Q: The target is bacterial 5-hydroxyisourate hydrolase, with this sequence: MFSMKSVVAGMLIAGTSSMAFAAGNPLSVHVLNIENGLPSPDVTVTLERKESGQWVELNQAVTNEQGRIGELYPDGESLVEGTYRVVFATGDWFAEHNTSTFFPEIPVVFTMDAALDHYHVPLLLSPYGFSTYRGN

The binder is a 63-residue minibinder that starts as: GIKEGLEILEYKRASSPMSLFVLAIFKSAGLIDDEAMEMVKKFYRKNYGEEKAEILIRALKFL

Co-folded model of the target and the binder:
């Protein structure tokens, strides 16, 4: 007796298994405040792509409680190879924390191509300086 | 490698503070393991005041 429950479970498992192996989002960012050693939640980050010599906004999101945006590339879109910029709205973030900063925002320009499944752009942040690099 | 670099810094401790950015790069490249990370924490505790060492060690958790 092959119950309707067995058929539904099989279809759901097959469906979830296929979706579980789908490629993840190609771009993430992370903000760490090196002044206190803590992640920076609630930082607005804007993603742009250079198109015909102009920056075109693709997405905007806010860092979570771990200072991360795990899926900054627009949902459901395949990576388009090109030149990208992420703009961290750190001036507004510092102002909300009653701190002056030299940097009203921090733009980071980089390239993405299909050579990697995922790109990660960390920001080590202070009011006086910052560091960025290609992370994991 | 990185373990040798940490040993040299421990030897010359007074003049060479460890950079979080350099550690982030080494970690990103897969060149720093748990043993090396513990050596960095020991270096911070030994060479900085308690408050500054705590901030730096906390930052290492989020790299």
């Amino acid at each position: 007796m092959f119950s309707m429950k067995s058929v539904v479970a099989g279809m759901l498992i097959a469906g979830t298994s296929s979706m579980a192996f789908a490629a993840g989002n190609p771009l993430s960012v992370h903000v760490l405040n090196i002044e206190n050693g803590l992640p920076s939640p609630d930082v607005t980050v804007t993603l742009e792509r250079k198109e015909s010599g102009q920056w075109v906004e693709l997405n905007q999101a806010v860092t979570n409680e771990q200072g991360r945006i795990g899926e900054l590339y627009p949902d459901g879109e395949s990576l388009v190879e090109g030149t990208y910029r992420v703009v961290f709205a750190t001036g507004d973030w510092f102002a909300e924390h009653n701190t002056s900063t030299f940097f009203p925002e921090i733009p980071v320009v980089f390239t993405m191509d299909a050579a990697l499944d995922h790109y990660h752009v960390p920001l080590l942040l202070s009011p006086y300086g910052f560091s960025t690099y290609r992370g994991n | 490698g990185i373990k040798e670099g940490l040993e040299i810094l421990e030897y010359k401790r007074a003049s060479s503070p460890m950079s979080l950015f350099v550690l982030a790069i080494f970690k990103s490249a897969g060149l720093i393991d748990d043993e090396a990370m513990e050596m960095v924490k020991k270096f911070y505790r030994k060479n900085y005041g308690e408050e500054k060492a705590e901030i730096l060690i906390r930052a290492l958790k989020f790299l």

Where do they meet?

A: The site spans strands and loops of the target. The binder's helix 2 lies against target Ile34, Leu124 and the stretch from Ser131 to Asn136, while helix 4 covers target Leu32 and Asn36 through Pro39. All structures and outcomes here are computed predictions, not measurements, and real binding may differ. Each trial mutates the best design so far, called the template, and is compared with it.

Q: Consider Leu20 to Trp, Ser28 to Tyr and Phe62 to Trp. In helix 2, Leu20 touches target Ile34, and Ser28 hydrogen-bonds with target Arg134 and Asn136. In helix 4, Phe62 rests on target Leu32 and Pro39. Do these mutations raise, lower or preserve binding?

A: They lower predicted binding, leaving no reliable bound arrangement. All three add bulk at the interface, so crowding is plausible, but none can be singled out.

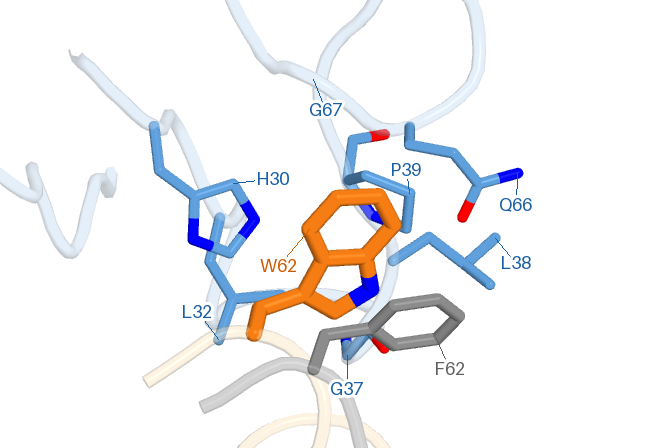
Phe62 to Trp, overlaid on the template's pose, with the old side chain gray, the new one orange, and target residues including Leu32 and Pro39 blue. Each close-up shows one of several predicted models, with close polar atoms joined by dashes; a bond that most other predictions lack is treated as absent in the text.

Q: Phe43 in helix 3 has no lasting target contact, and Leu63, at the binder's tail, grazes target Leu32 and Leu124. What consequence do Phe43 to Trp and Leu63 to Ala have?

A: Binding is expected to weaken, and the binder's position becomes uncertain. Tryptophan might disturb the binder's fold, or alanine might be too short to reach the target's leucines.

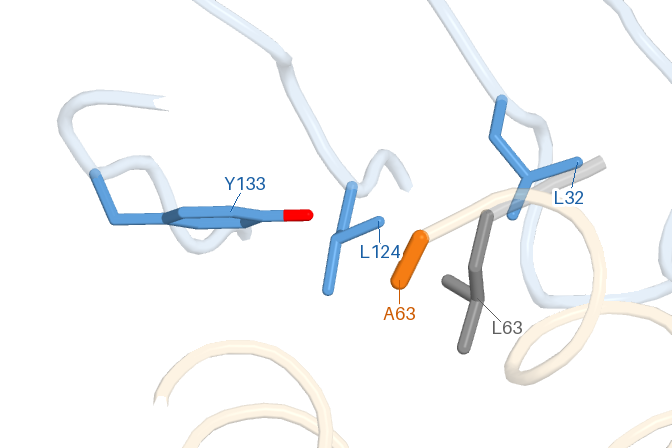
Leu63 to Ala, near target Leu32, Leu124 and Tyr133.

Q: Ala59 in helix 4 sits against target Gly37. Does Ala59 to Tyr render the binder less effective?

A: Yes, less effective in the prediction, with no clear docking. Glycine lets a helix come right up to the target's backbone, probably leaving room for a methyl group but not a ring.

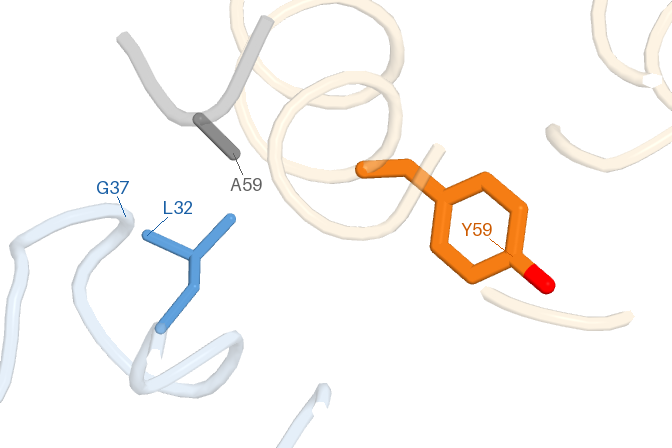
Ala59 to Tyr, overlaid on the template's pose beside target Leu32 and Gly37.

Q: Ala24 in helix 2 touches target Tyr133. Arg58 in helix 4 hydrogen-bonds to the backbone of target Asn36 and lies along Gly37 and Leu38. With Ala24 to Glu and Arg58 to Gln, is binding tightened or loosened?

A: Loosened, by the look of the prediction, which cannot place the binder with confidence. Glutamate may bring an unwelcome charge against the aromatic ring, and glutamine may lack arginine's reach.

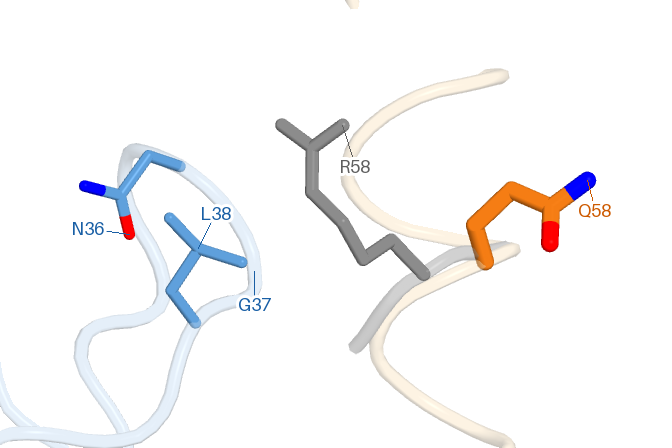
Arg58 to Gln, near target Asn36, Gly37 and Leu38.

Q: Ala24 and Ile25 both touch target Tyr133, while Phe62 covers target Leu32 and Pro39. Does a variant with Ala24 to Phe, Ile25 to Lys and Phe62 to Leu lose affinity?

A: Yes, predicted affinity drops, and no dependable pose emerges. Bulk or charge beside Tyr133 could be responsible, though the effect of Leu62 cannot be separated out.

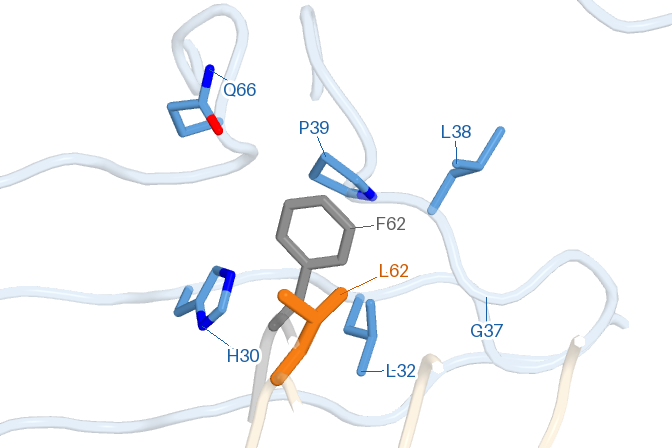
Phe62 to Leu, near target Leu32, Gly37 and Pro39.

Q: Consider Leu20 to His alone, at the contact with target Ile34. Does it raise, lower or preserve binding?

A: It lowers computed binding, and the new contacts are unclear. Leucine against isoleucine is a natural hydrophobic pairing, which a flat, more polar ring probably matches poorly. That would also fit the earlier variant containing Trp20.

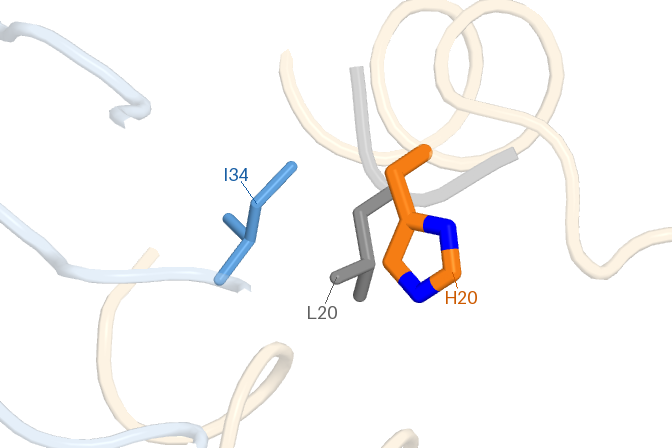
Leu20 to His, overlaid on the template's pose beside target Ile34.

Q: What consequence does Arg58 to Pro have, given the arginine's contacts with target Asn36, Gly37 and Leu38?

A: Modelled binding becomes weaker, with no settled placement. Proline cannot donate arginine's hydrogen bond, and it may also distort helix 4.

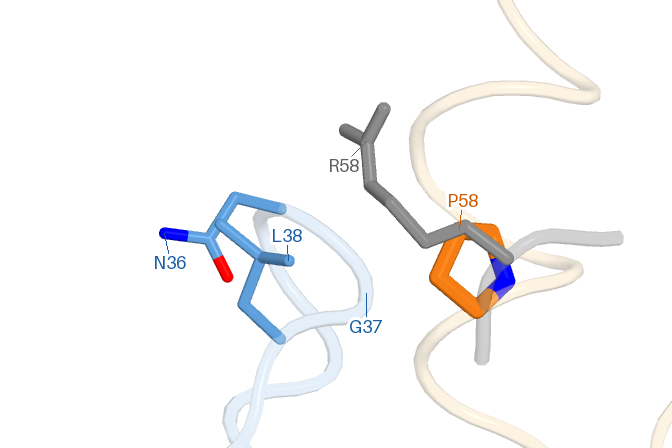
Arg58 to Pro, overlaid on the template's pose beside target Asn36, Gly37 and Leu38.

Q: Phe62 to Asn replaces the ring resting on target Leu32 and Pro39. Does it render the binder less effective?

A: No, it is predicted to be more effective, and this variant becomes the template. Asn62 gives up Pro39 but still touches Leu32. Its side chain hydrogen-bonds to the backbone of target Gly37, and its own backbone bonds to target His30. A small amide seems to suit this exposed target backbone in a way that phenylalanine, leucine and bulky tryptophan may not.

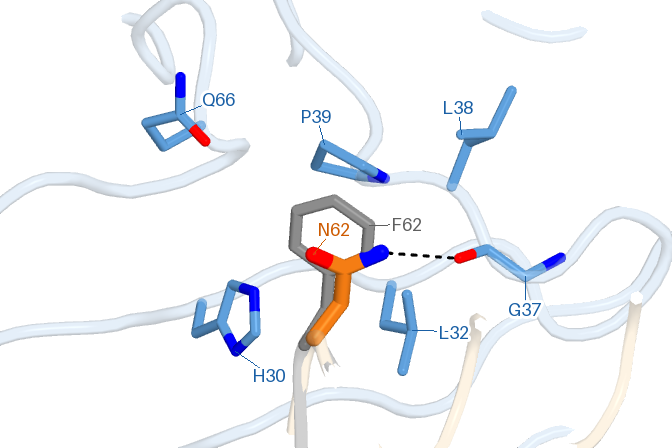
Phe62 to Asn, near target His30, Leu32, Gly37 and Pro39.

Q: In this template, Arg58 still bonds to target Asn36 and lies along Gly37 and Leu38. With Arg58 to Pro here, is binding tightened or loosened?

A: Greatly loosened, by the look of the model, and the pose is again unreliable. Asn62 apparently cannot make up for the missing arginine or a strained helix.

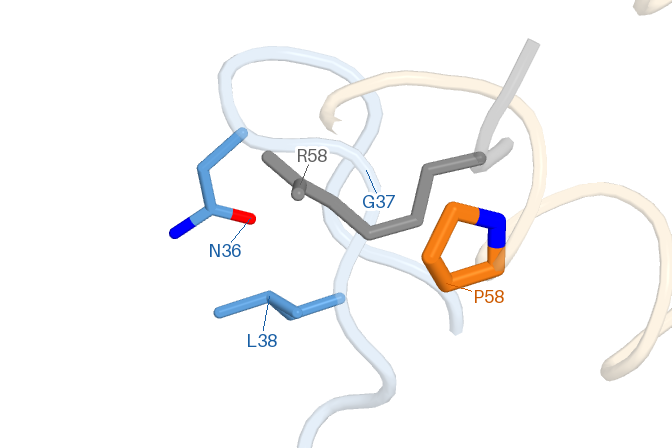
Arg58 to Pro, near target Asn36, Gly37 and Leu38.

Q: Pro17 in helix 2 touches target Ile34, and Ile55 in helix 4 touches target Asn36. Leu63 now brushes target His30, Leu32, Arg68, Leu124 and Tyr133. Does a variant with Pro17 to His, Ile55 to Glu and Leu63 to Phe lose affinity?

A: Yes, the expected loss is large, and the binder has no convincing position. Making nonpolar contacts polar may cost packing, or the rigid ring may fit the tail's surroundings poorly.

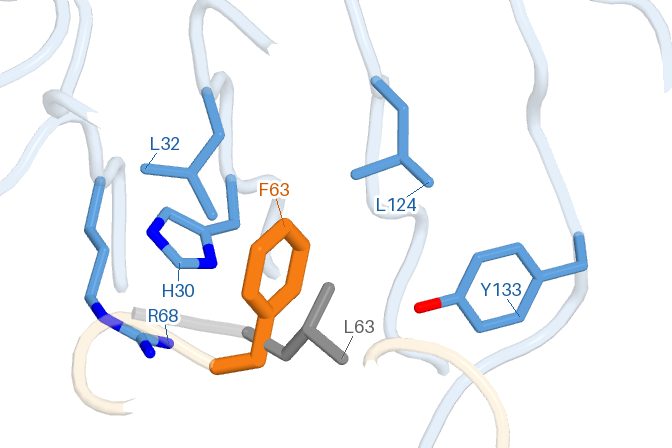
Leu63 to Phe, near target Leu32, Arg68 and Leu124.

Q: Consider Ile25 to Asn, Ala59 to Arg and Leu63 to Arg. Ile25 leans on target Tyr133, Ala59 now only skims target Leu32 and Gly37, and Leu63 has the same light contacts. Is binding raised, lowered or preserved?

A: It is sharply lowered in the prediction, with no trustworthy contacts to read. Asparagine probably covers Tyr133 less well, while the long, charged arginines may crowd the interface or be repelled by target Arg68.

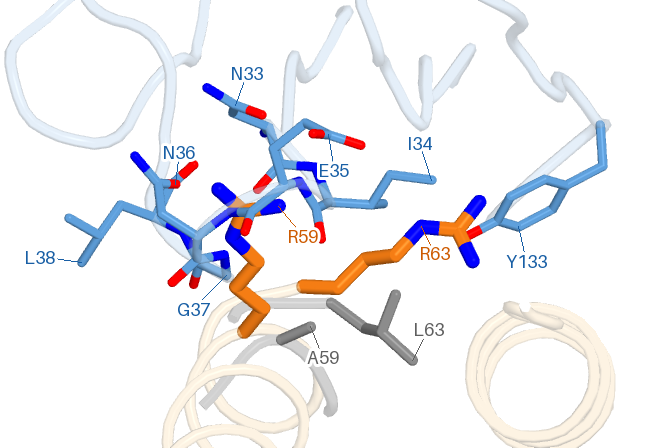
Leu63 to Arg and Ala59 to Arg, overlaid on the template's pose near target Asn36, Gly37 and Tyr133.

Q: Ala24 touches target Tyr133, Ala29 in the same helix has no regular partner on the target, and Leu63 lies lightly by target Leu32 and Leu124. What consequence do Ala24 to Ser, Ala29 to Glu and Leu63 to Asp have?

A: Computed binding becomes much weaker, and the docking is ill defined. Polar groups at 24 and 63 may be costly to bury against hydrophobic surfaces, although this trial isolates neither.

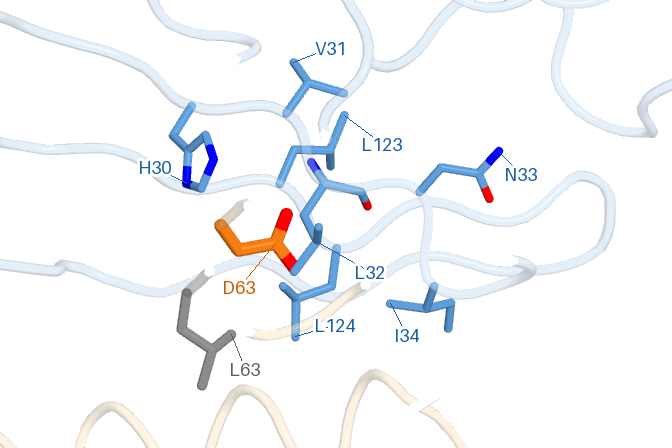
Leu63 to Asp, overlaid on the template's pose near target His30, Leu32 and Leu124.

Q: Do Ala24 to Ser and Arg58 to Asn, at the contacts with target Tyr133 and Asn36 through Leu38 respectively, render the binder less effective?

A: Yes, far less effective as modelled, without a secure pose. Asparagine may be too short to stand in for arginine, and serine may suit the ring less well than alanine does.

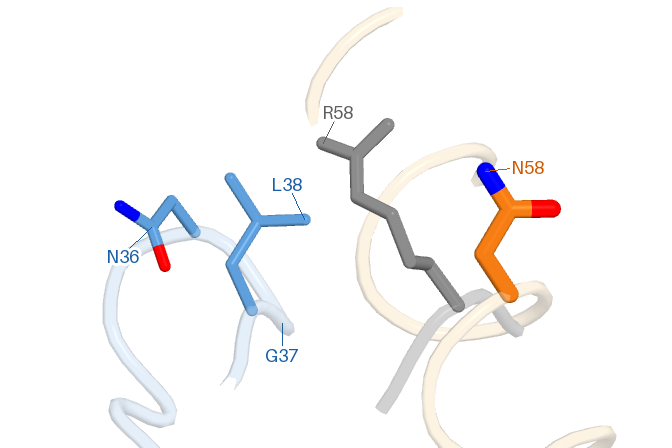
Arg58 to Asn, overlaid on the template's pose beside target Asn36, Gly37 and Leu38.

Q: Phe21 in helix 2 lies against target Ser131 and Tyr133, and Ile55 against target Asn36. With Phe21 to Asn and Ile55 to Ser, is binding tightened or loosened?

A: Loosened, going by the prediction, which leaves the binder's placement in doubt. Both replacements are smaller, so lost packing surface is a likely cause.

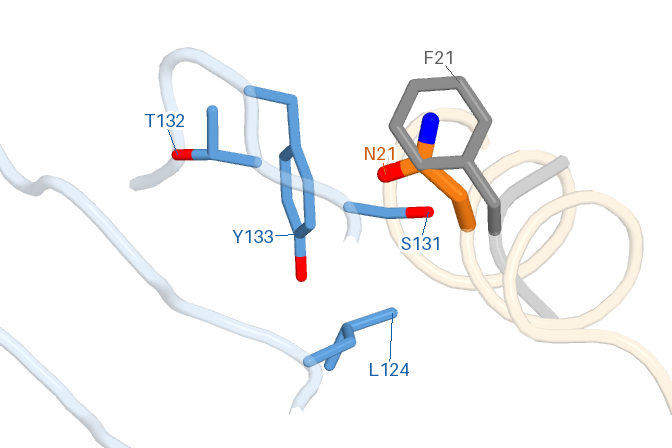
Phe21 to Asn, near target Leu124, Ser131 and Tyr133.

Q: Does a variant with Phe21 to His, Phe26 to Tyr and Ala29 to Glu lose affinity? Of these helix 2 residues, only Phe21 consistently touches the target, at Ser131 and Tyr133.

A: No, it gains predicted affinity, and all three mutations enter the template. His21 keeps that packing and adds a hydrogen bond to Ser131, while the backbone of binder Leu63 gains one to target Arg68. Tyr26 and Glu29 make no lasting contact. Histidine may help by offering polarity while remaining a ring, unlike asparagine, but the gain belongs to the set.

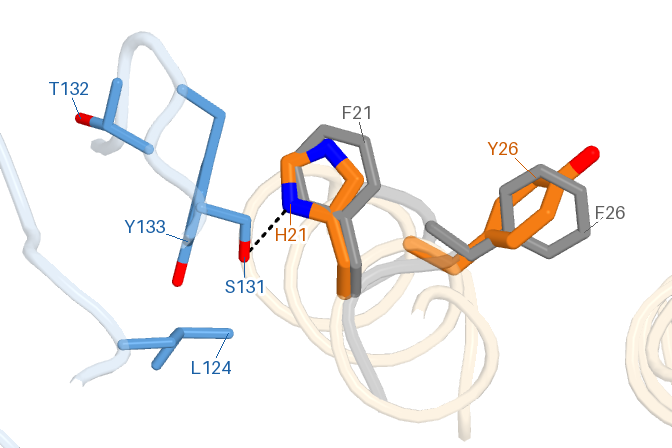
Phe21 to His and Phe26 to Tyr, with target Leu124, Ser131 and Tyr133.

Q: Consider Gly5 to Ala and Tyr11 to Lys in helix 1, where neither residue steadily meets the target. Do they raise, lower or preserve binding?

A: They raise predicted binding greatly, and both join the template. Neither new residue has a stable target contact. Elsewhere, binder Pro17 regains its packing against target Ile34, Leu63 settles onto target Leu124, and the Asn62 backbone bonds to target Arg68. Local contacts do not explain the gain. Alanine favors helices more than glycine does and might steady the fold, but either mutation could be responsible.

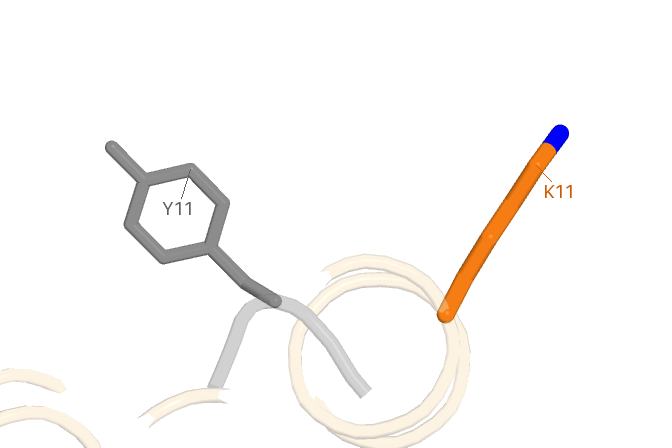
Tyr11 to Lys, with the earlier binder overlaid on the new pose and no target residue close enough to draw.

Q: Binder Asp34 in helix 3 has no persistent target contact. What consequence does Asp34 to Glu have?

A: Binding is expected to become much weaker, so the template keeps aspartate. Glu34 does not engage the target either. Yet binder Ala59 loses its contact with target Gly37, Leu63 loses target Leu124, and the Asn62 backbone bond switches from target Arg68 to His30. This suggests a shift of helix 4 and the tail, though the contacts do not reveal why so mild a mutation would cause one.

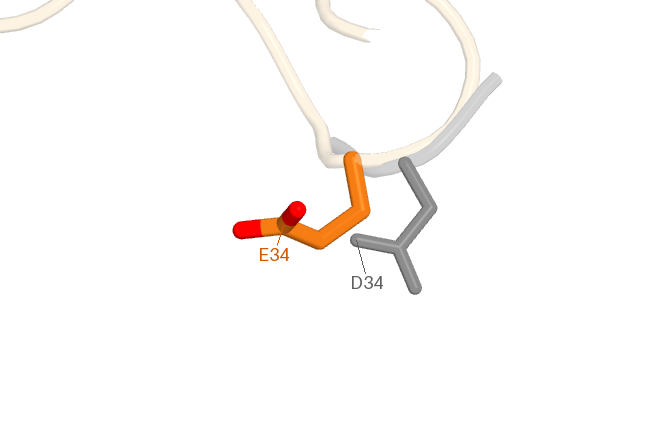
Asp34 to Glu, with no target residue close enough to draw.

Q: Which design is best overall?

A: The one carrying Gly5 to Ala, Tyr11 to Lys, Phe21 to His, Phe26 to Tyr, Ala29 to Glu and Phe62 to Asn. Its interface is confidently modelled, and it is predicted to bind far better than the start. Its sequence is: GIKEALEILEKKRASSPMSLHVLAIYKSEGLIDDEAMEMVKKFYRKNYGEEKAEILIRALKNL

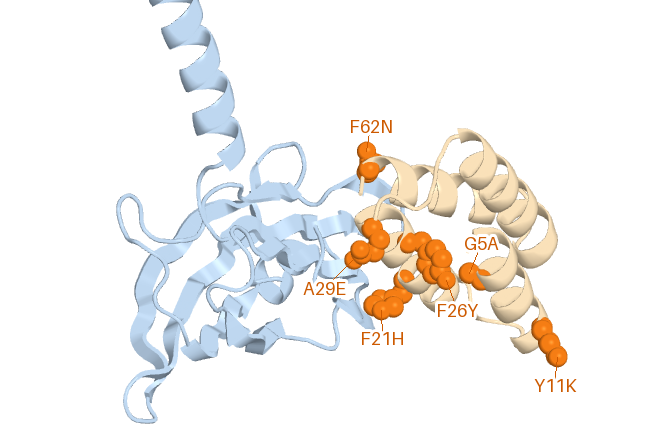
The whole final complex, with the target pale blue, the binder pale orange, and side chains that differ from the start as orange spheres.

Q: What does this target want from a binder?

A: The predictions favor compact hydrophobic contacts combined with well-placed hydrogen bonds. On helix 2, that means Pro17 and Leu20 against target Ile34, Ala24 and Ile25 against target Tyr133, a polar ring at 21 bonding to target Ser131, and a small Ser28 beside target Gly135 and Asn136.

On helix 4, they favor nonpolar Ile55 against target Asn36, a small Ala59 over target Gly37, and a long Arg58 and short Asn62 bonding to the target backbone at Asn36 and Gly37. Leu63 covers target Leu32 and Leu124, while the binder's backbone at 62 and 63 bonds to target Arg68.

They disfavor proline at 58, a large ring at 59 and histidine at 20. Less certainly, since those mutations come in groups, they disfavor polar or charged replacements at 24, 25, 55 and 63. Positions away from the interface deserve equal care: the predictions prefer Ala5 with Lys11, and aspartate over glutamate at binder position 34.